The starting design is a nanobody (VHH) of 123 residues that sets all three CDR loops against a mostly helical face of an anti-sigma factor antagonist from Dactylosporangium. All structures and outcomes described here are computed predictions, and none has been checked by experiment.

Target sequence: MNSDRRSGSGLTITAAAGPGGVVLVASGALDYHSSEHFAAAVNEAFADGAAELVAELSALSYCDSSGVAALVRAHKQAMREGRRFVVRNPDTTLSRVLALTGLDSVLTIEH

Starting nanobody: QVKLEESGGGSVQAGGSLRLSCAASGHTYGFNVMGWFRQVPGKEREGVARINVDFDIPWYADSVRDRFTISQDNAKNTVYLQMNSLKLEDTAIYYCTLLVVPVTPDQPDYEVWGQGTQVTVSS

Backbone model:
């Protein structure tokens, strides 16, 4: 209980070890209300020295414009710091948004 | 309803430059991708350049890469296409376009097209 002060945001993030660094498993909603929660988790992972950060989105049920902006900010931060940010398993709706907006040519997307 | 106001265009000698402008008016809900298609009469329209105005991400057709630059002024909701080193094959009607990509899955994306602006390059 005390370790999750953001339980009311609708987003749950679980950090796990990955081959190149950290995997953030996101579930629930990445939106206006939760985008700062996501950004904080990204900041913490990079501050802890992760060379690669994977945002695992297979359990994400919703993503709006603020959520997409949070993904872009994580990408830009990774570039500034010489690190790698990967978006993994976006759902069909988010994949379509990323393709139509041209963000799939900027973000590293894996499935 | 969103309207696109195009300006610029005209005639120039090969090797010259022109700048097109396109201002969007009205409200949109979602991400906005603005840019230009061009059409030689009797042929299909082809994409020239576009920019994701929300994230400042440009795209260019191979035929114009390194000669054309797309940019934006967010305060004026306006995008610009700087066309340098113009060639005879750049002669066409240039259409400003806006693609609106909604943030929710229950609303469709849609496109708005300008009236078109003639660009003529002569030798």
């Amino acid at each position: 209980m005390n370790s999750d002060r953001r339980s009311g945001s609708g987003l749950t993030i679980t950090a796990a070890a990955g081959p190149g660094g950290v995997v953030l498993v996101a579930s629930g909603a990445l939106d206006y209300h939760s985008s700062e929660h996501f950004a904080a988790a990204v900041n913490e992972a990079f501050a802890d020295g992760a060379a690669e950060l994977v945002a695992e989105l297979s359990a994400l049920s919703y993503c709006d414009s603020s959520g997409v902006a949070a993904l872009v900010r994580a990408h830009k931060q990774a570039m500034r710091e010489g690190r790698r940010f990967v978006v993994r398993n976006p759902d069909t709706t988010l994949s379509r948004v990323l393709a139509l907006t041209g963000l799939d040519s900027v973000l590293t997307i894996e499935h | 309803q969103v309207k696109l106001e195009e300006s610029g265009g005209g005639s120039v000698q090969a090797g010259g430059s022109l700048r097109l402008s396109c201002a969007a008016s009205g409200h949109t809900y979602g991400f906005n991708v603005m840019g230009w298609f061009r059409q030689v009469p009797g042929k299909e329209r082809e994409g020239v350049a576009r920019i994701n105005v929300d994230f400042d991400i440009p795209w260019y057709a191979d035929s114009v890469r390194d000669r054309f630059t797309i940019s934006q002024d967010n305060a004026k909701n306006t995008v610009y296409l700087q066309m340098n080193s113009l060639k005879l094959e750049d002669t066409a009607i240039y259409y400003c376009t806006l693609l609106v990509v909604p943030v929710t899955p229950d609303q469709p994306d849609y496109e708005v097209w300008g009236q078109g602006t003639q660009v003529t390059v002569s030798s």

Residues are numbered sequentially along each chain, not by an antibody scheme. In CDR1, F31 lies against target S65, V68, V97 and T101, and V33 also meets T101. In CDR2, N52 hydrogen-bonds to the backbone of target T101, F55 covers target V68, A69, V72 and L103, and I57 rests on target L103 and V106. In CDR3, V101 contacts target V97, L100 and T101, V103 reaches target D64 and S65, and D109 forms a salt bridge with target R96 while touching L100.

The variant P102G/D109P is more likely to bind than the starting design, by the model. Binder P109 keeps the contact with target L100 but gives up the salt bridge, G102 only grazes target V97 as the proline did, and binder F55 loses target V68. The contacts do not explain the gain, which may reflect a change in CDR3 backbone flexibility. This variant becomes the template, the best design so far, on which further substitutions are made.

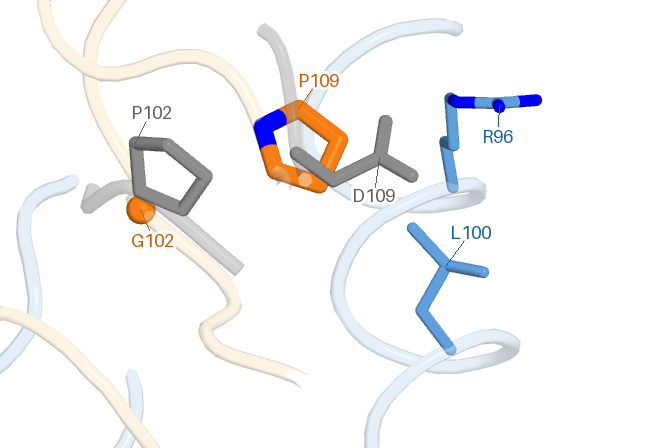
P102G/D109P near target R96 and L100, with old side chains in gray, new ones in orange and target residues in blue. In every panel, a dashed line is a polar contact in that particular model; a bond that most other predictions lack is treated as absent in the text.

R50L/N52Q is predicted to diminish binding sharply. In the template, R50 just brushes target G102 and N52 bonds to the backbone of target T101, whereas the variant cannot be placed reliably. Glutamine keeps the amide but is one carbon longer and may overshoot that bond, although the loss of arginine could also matter.

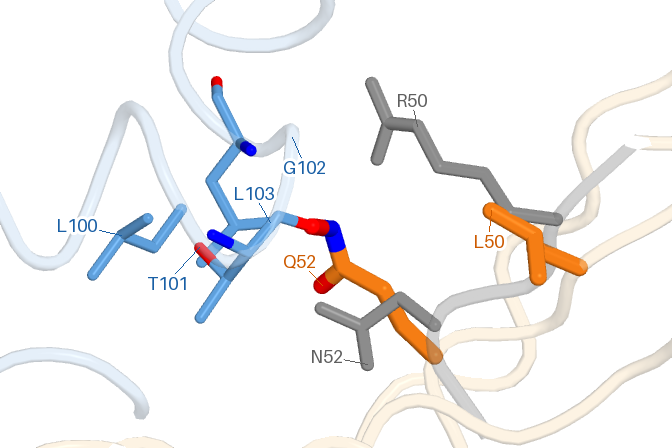
R50L/N52Q beside target L100, T101, G102 and L103.

With F55L/V103P, predicted binding is greatly reduced. The template's F55 contacts target A69, V72 and L103, and its V103 contacts target D64, S65 and V97. No dependable complex emerges for the variant. Leucine may cover too little of the nonpolar patch, or proline may distort CDR3.

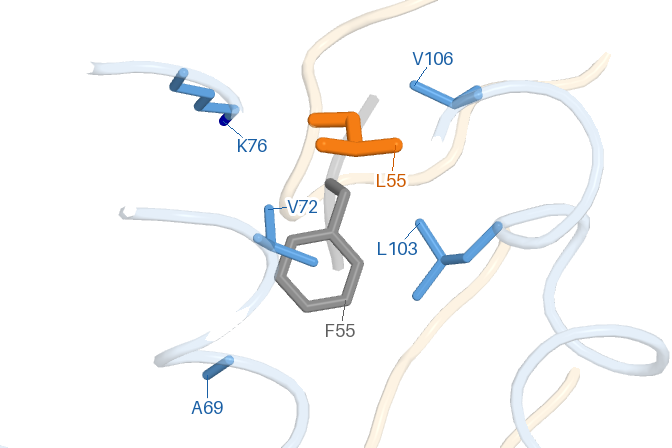
F55L with target A69, V72, K76, L103 and V106.

I57W/V101L is computed to be strongly unfavorable. Binder I57 rests on target V106 in the template, and binder V101 fits against target V97, L100 and T101. Both replacements are hydrophobic but larger, and the variant's position on the target is uncertain, suggesting that at least one site lacks room.

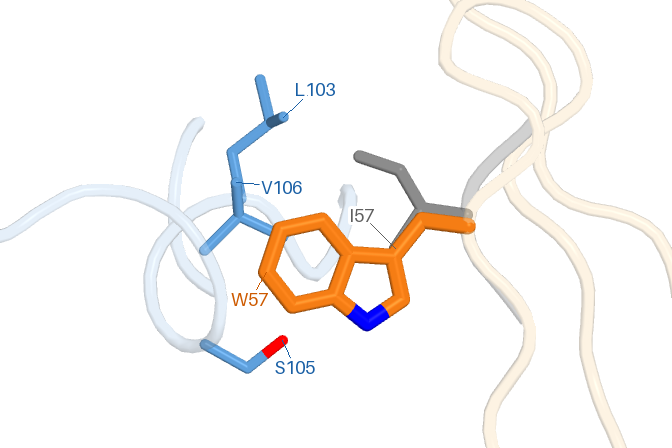
I57W, laid onto the template's pose, near target L103, S105 and V106.

F31L/P109D is predicted to boost binding substantially. Binder L31 meets target S65, V68 and T101 just as the phenylalanine did, while the restored D109 trades contact with target L100 for the salt bridge to R96. Binder F55 also regains target V68, and the backbone of binder G102 now hydrogen-bonds to R96. Firmer engagement of this arginine and a better fit of leucine are both plausible causes. The variant becomes the template.

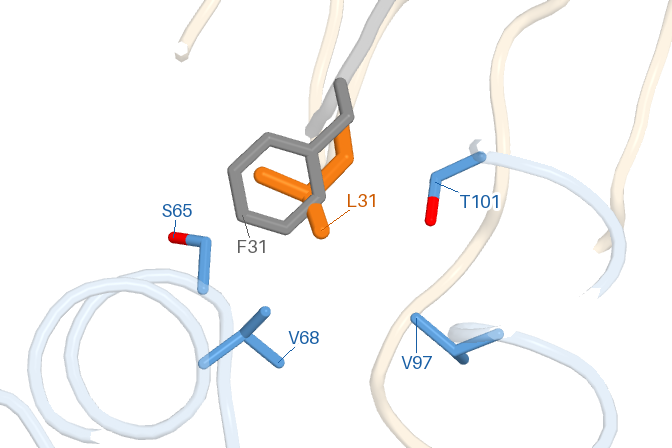
F31L with target S65, V68, V97 and T101.

By the model, G30T/T104A is far less likely to bind. Binder T30 gains a hydrogen bond to target S65, which glycine only skimmed, but A104 loses the threonine's contact with target Y62, and binder L31 parts from target T101. The new bond apparently does not offset these losses or the cost of replacing a flexible glycine.

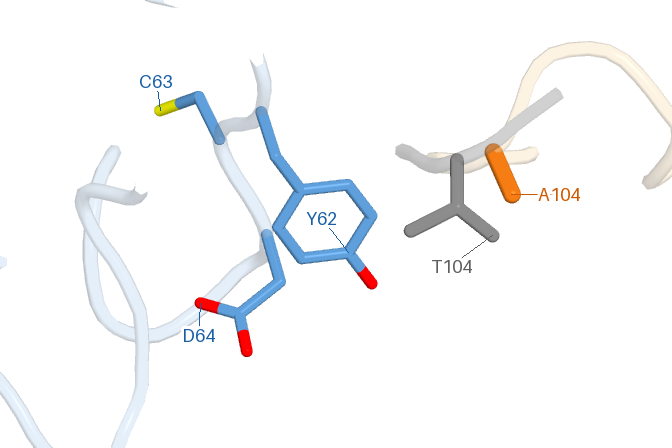
T104A beside target Y62, C63 and D64.

Predicted binding also falls steeply with N52P/D109E. Binder E109 preserves the salt bridge to target R96, and binder I57 picks up target K76, but P52 has no amide with which to bond to the backbone of target T101. That missing bond is the likelier cause, though the substitutions are not tested separately.

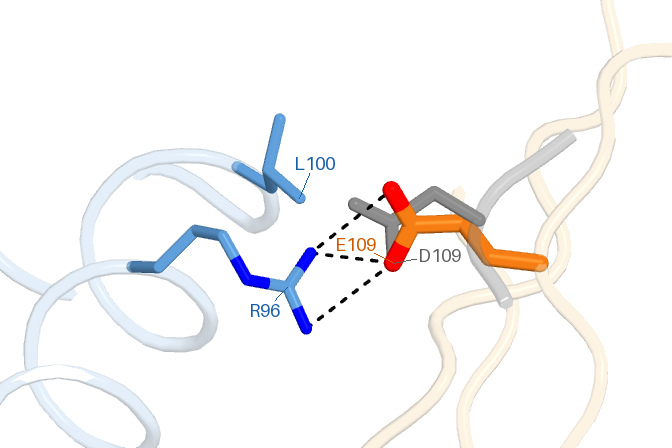
D109E with target R96 and L100.

P58I/G102P is computed to be highly unfavorable. Binder position 58 makes no lasting target contact with either residue. Proline at binder position 102 removes the backbone hydrogen bond to target R96, and nearby T104 loses target Y62, which suggests a reshaped CDR3. New contacts from binder I57 to target L103 and from binder D109 to target L100 do not compensate.

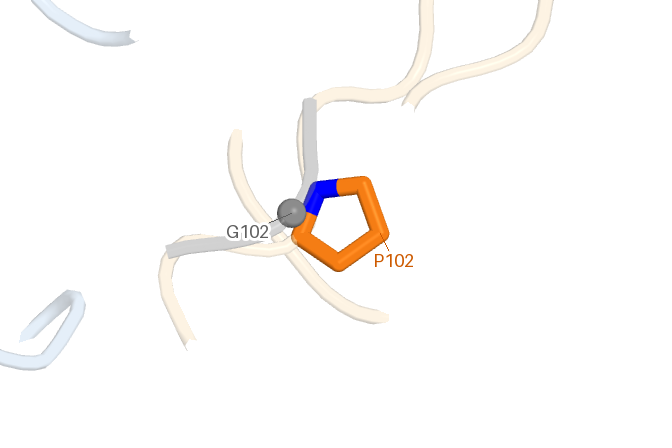
G102P in the nanobody, with no target residue near enough to be drawn.

G30R/V101N greatly reduces predicted binding. In the template, G30 sits at the edge of target S65 and V101 lies on target V97, L100 and T101; the variant finds no well-defined position. Asparagine is probably a poor match for that largely nonpolar surface, and arginine may crowd CDR1.

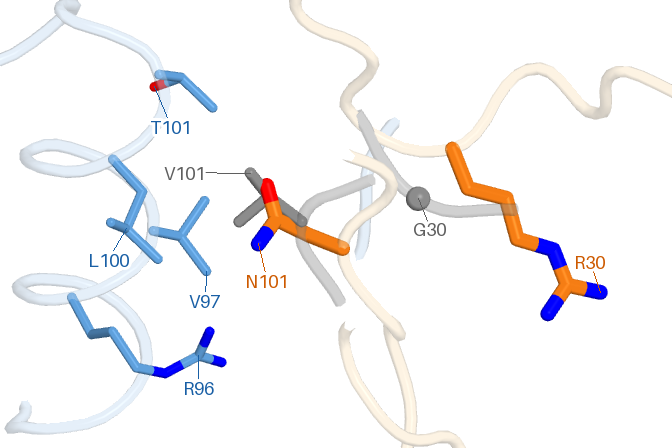
G30R/V101N, laid onto the template's pose, near target R96, V97, L100 and T101.

G102W/T104N is less likely to bind, according to the model. Binder W102 retains the backbone hydrogen bond to target R96, so that bond does not require glycine. N104, however, keeps only marginal contact with target Y62, where threonine was seated. Either this loosening or the bulk of tryptophan could account for the decline.

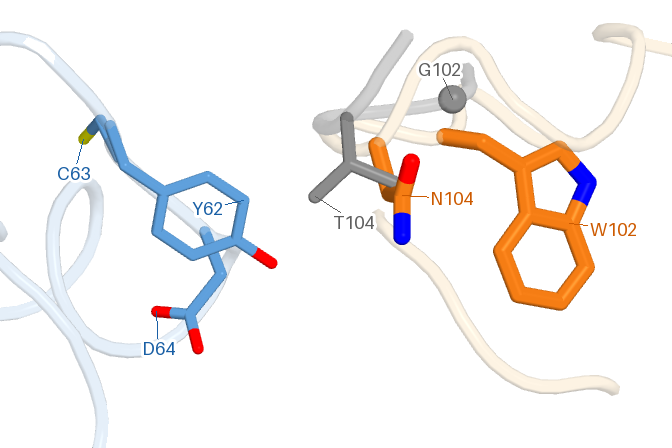
G102W/T104N beside target Y62, C63 and D64.

G30L/F55M is predicted to diminish binding severely. The template's G30 scarcely reaches target S65, while its F55 spans target V68, A69, V72 and L103. The variant yields no trustworthy arrangement to compare. A flexible methionine may replace the flat ring poorly, and leucine may not fit where glycine does.

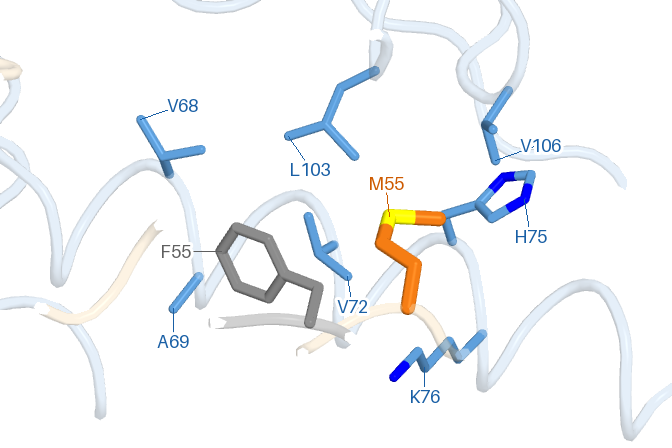
F55M amid target residues including V68, A69, V72 and L103.

With F55W/D109Q, predicted binding is improved. Binder W55 lays a larger ring system over the same target V68, A69, V72 and L103, and Q109 replaces the salt bridge to target R96 with a hydrogen bond. CDR2 appears to settle closer: its N52 now also presses against target T101, and its I57 gains target G102 and L103, although binder V33 loses T101. This broader CDR2 contact may underlie the gain. Both substitutions are carried into the template.

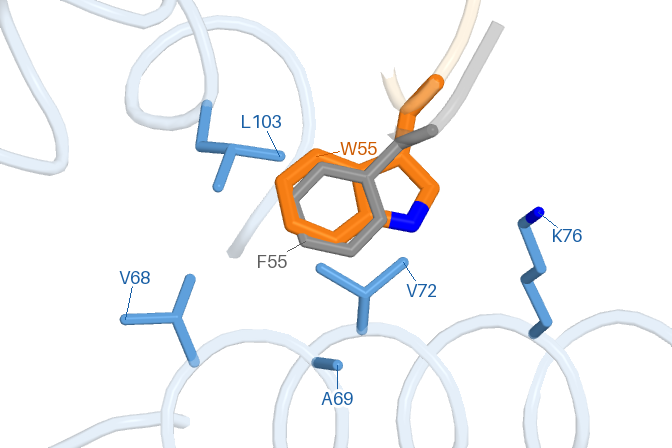
F55W with target V68, A69, V72, K76 and L103.

G30D/W55F is computed to be strongly unfavorable. Binder D30 makes fuller contact with target S65 than glycine did, and F55 keeps the tryptophan's nonpolar partners while adding a backbone hydrogen bond to target K76. Binder V33 regains target T101, but N52 loses its close fit to that residue and I57 leaves target G102. Looser CDR2 contact may contribute, as may the loss of the CDR1 glycine.

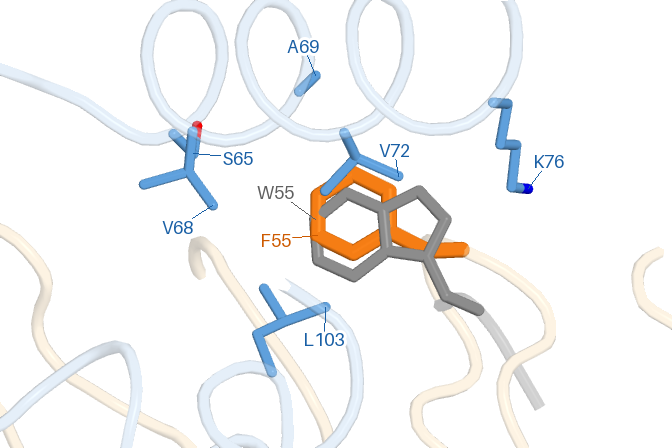
W55F with target S65, V68, A69, V72, K76 and L103.

L31A/L99Q is much less likely to bind, by the model. The template's L31 contacts target S65, V68 and T101, and its L99 lightly touches target L100. The variant cannot be positioned with any certainty. Alanine probably leaves a gap under CDR1, and glutamine may disturb the base of CDR3.

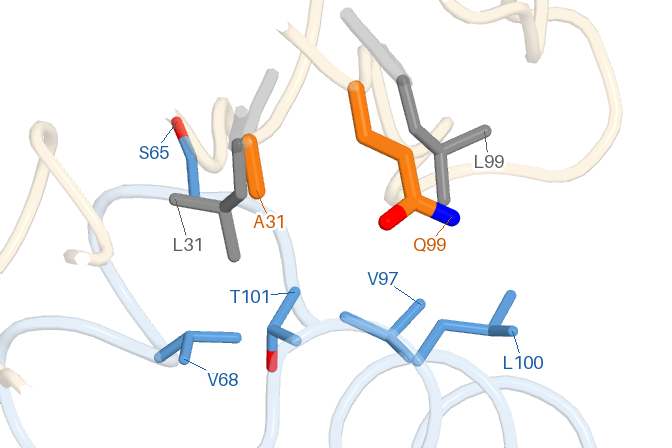
L31A/L99Q near target S65, V68, V97, L100 and T101.

L99I/G102N lowers predicted binding markedly. Binder I99 loses the leucine's faint contact with target L100, and N102 merely grazes target V97, without the backbone hydrogen bond to R96. Binder V103 gains target V68, hinting that CDR3 shifts into a less suitable conformation.

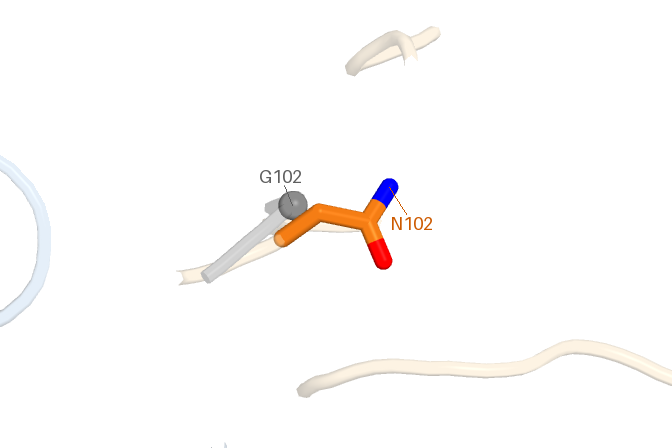
G102N in the nanobody, with no target residue within drawing distance.

L31T/N52M is likewise predicted to diminish binding greatly. In the template, L31 and N52 converge on target T101, and the variant has no reliable binding geometry. Threonine offers less nonpolar surface than leucine, and methionine cannot reproduce the asparagine's hydrogen bond, so either could be responsible.

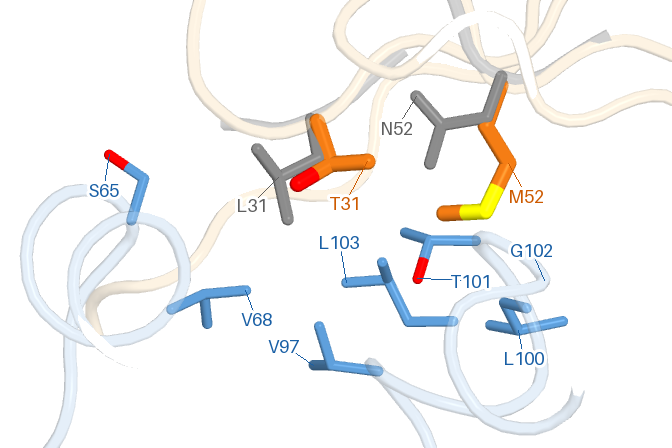
L31T/N52M, laid onto the template's pose, near target residues including S65, V68, V97 and T101.

The best design overall is the template produced by F55W/D109Q, which differs from the start by F31L/F55W/P102G/D109Q. Its interface is modelled with confidence, and its predicted binding is greatly improved over that of the starting design.

Final nanobody: QVKLEESGGGSVQAGGSLRLSCAASGHTYGLNVMGWFRQVPGKEREGVARINVDWDIPWYADSVRDRFTISQDNAKNTVYLQMNSLKLEDTAIYYCTLLVVGVTPDQPQYEVWGQGTQVTVSS

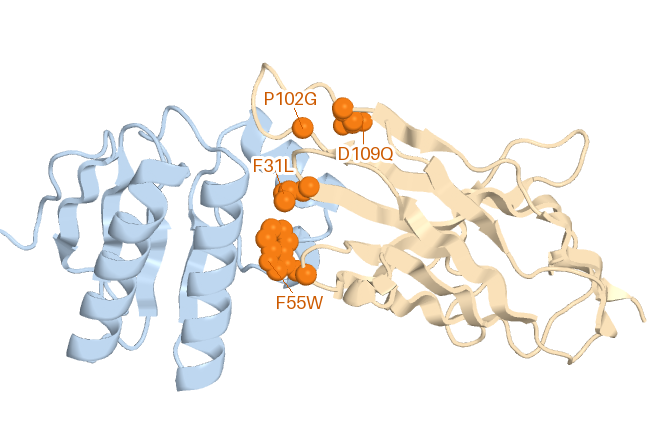
The whole final complex, with the target in pale blue, the nanobody in pale orange and the side chains that differ from the start as orange spheres.

For this target, the predictions favor a binder that covers the nonpolar helical face with closely fitting side chains. A large aromatic residue at position 55, tryptophan in the best design, lies over target V68, A69, V72 and L103. Aliphatic residues complete the patch: L31 against target S65, V68 and T101, I57 against target G102, L103 and V106, and V101 against target V97, L100 and T101. Binder V103 and T104 extend the interface toward the target loop containing Y62 and D64.

The favored polar anchors are binder N52, bonded to the backbone of target T101, and binder positions 102 and 109, which together hold target R96. Glycine suits 102, which bonds through its backbone, and a neutral glutamine suffices at 109, so a salt bridge appears optional.

The predictions argue against replacing binder G30, N52 or G102, placing small residues at 31 or nonaromatic ones at 55, enlarging I57, making V101 larger or polar, and loosening the contact between T104 and target Y62. Because every variant changes two positions at once, each of these preferences is an inference rather than an isolated effect.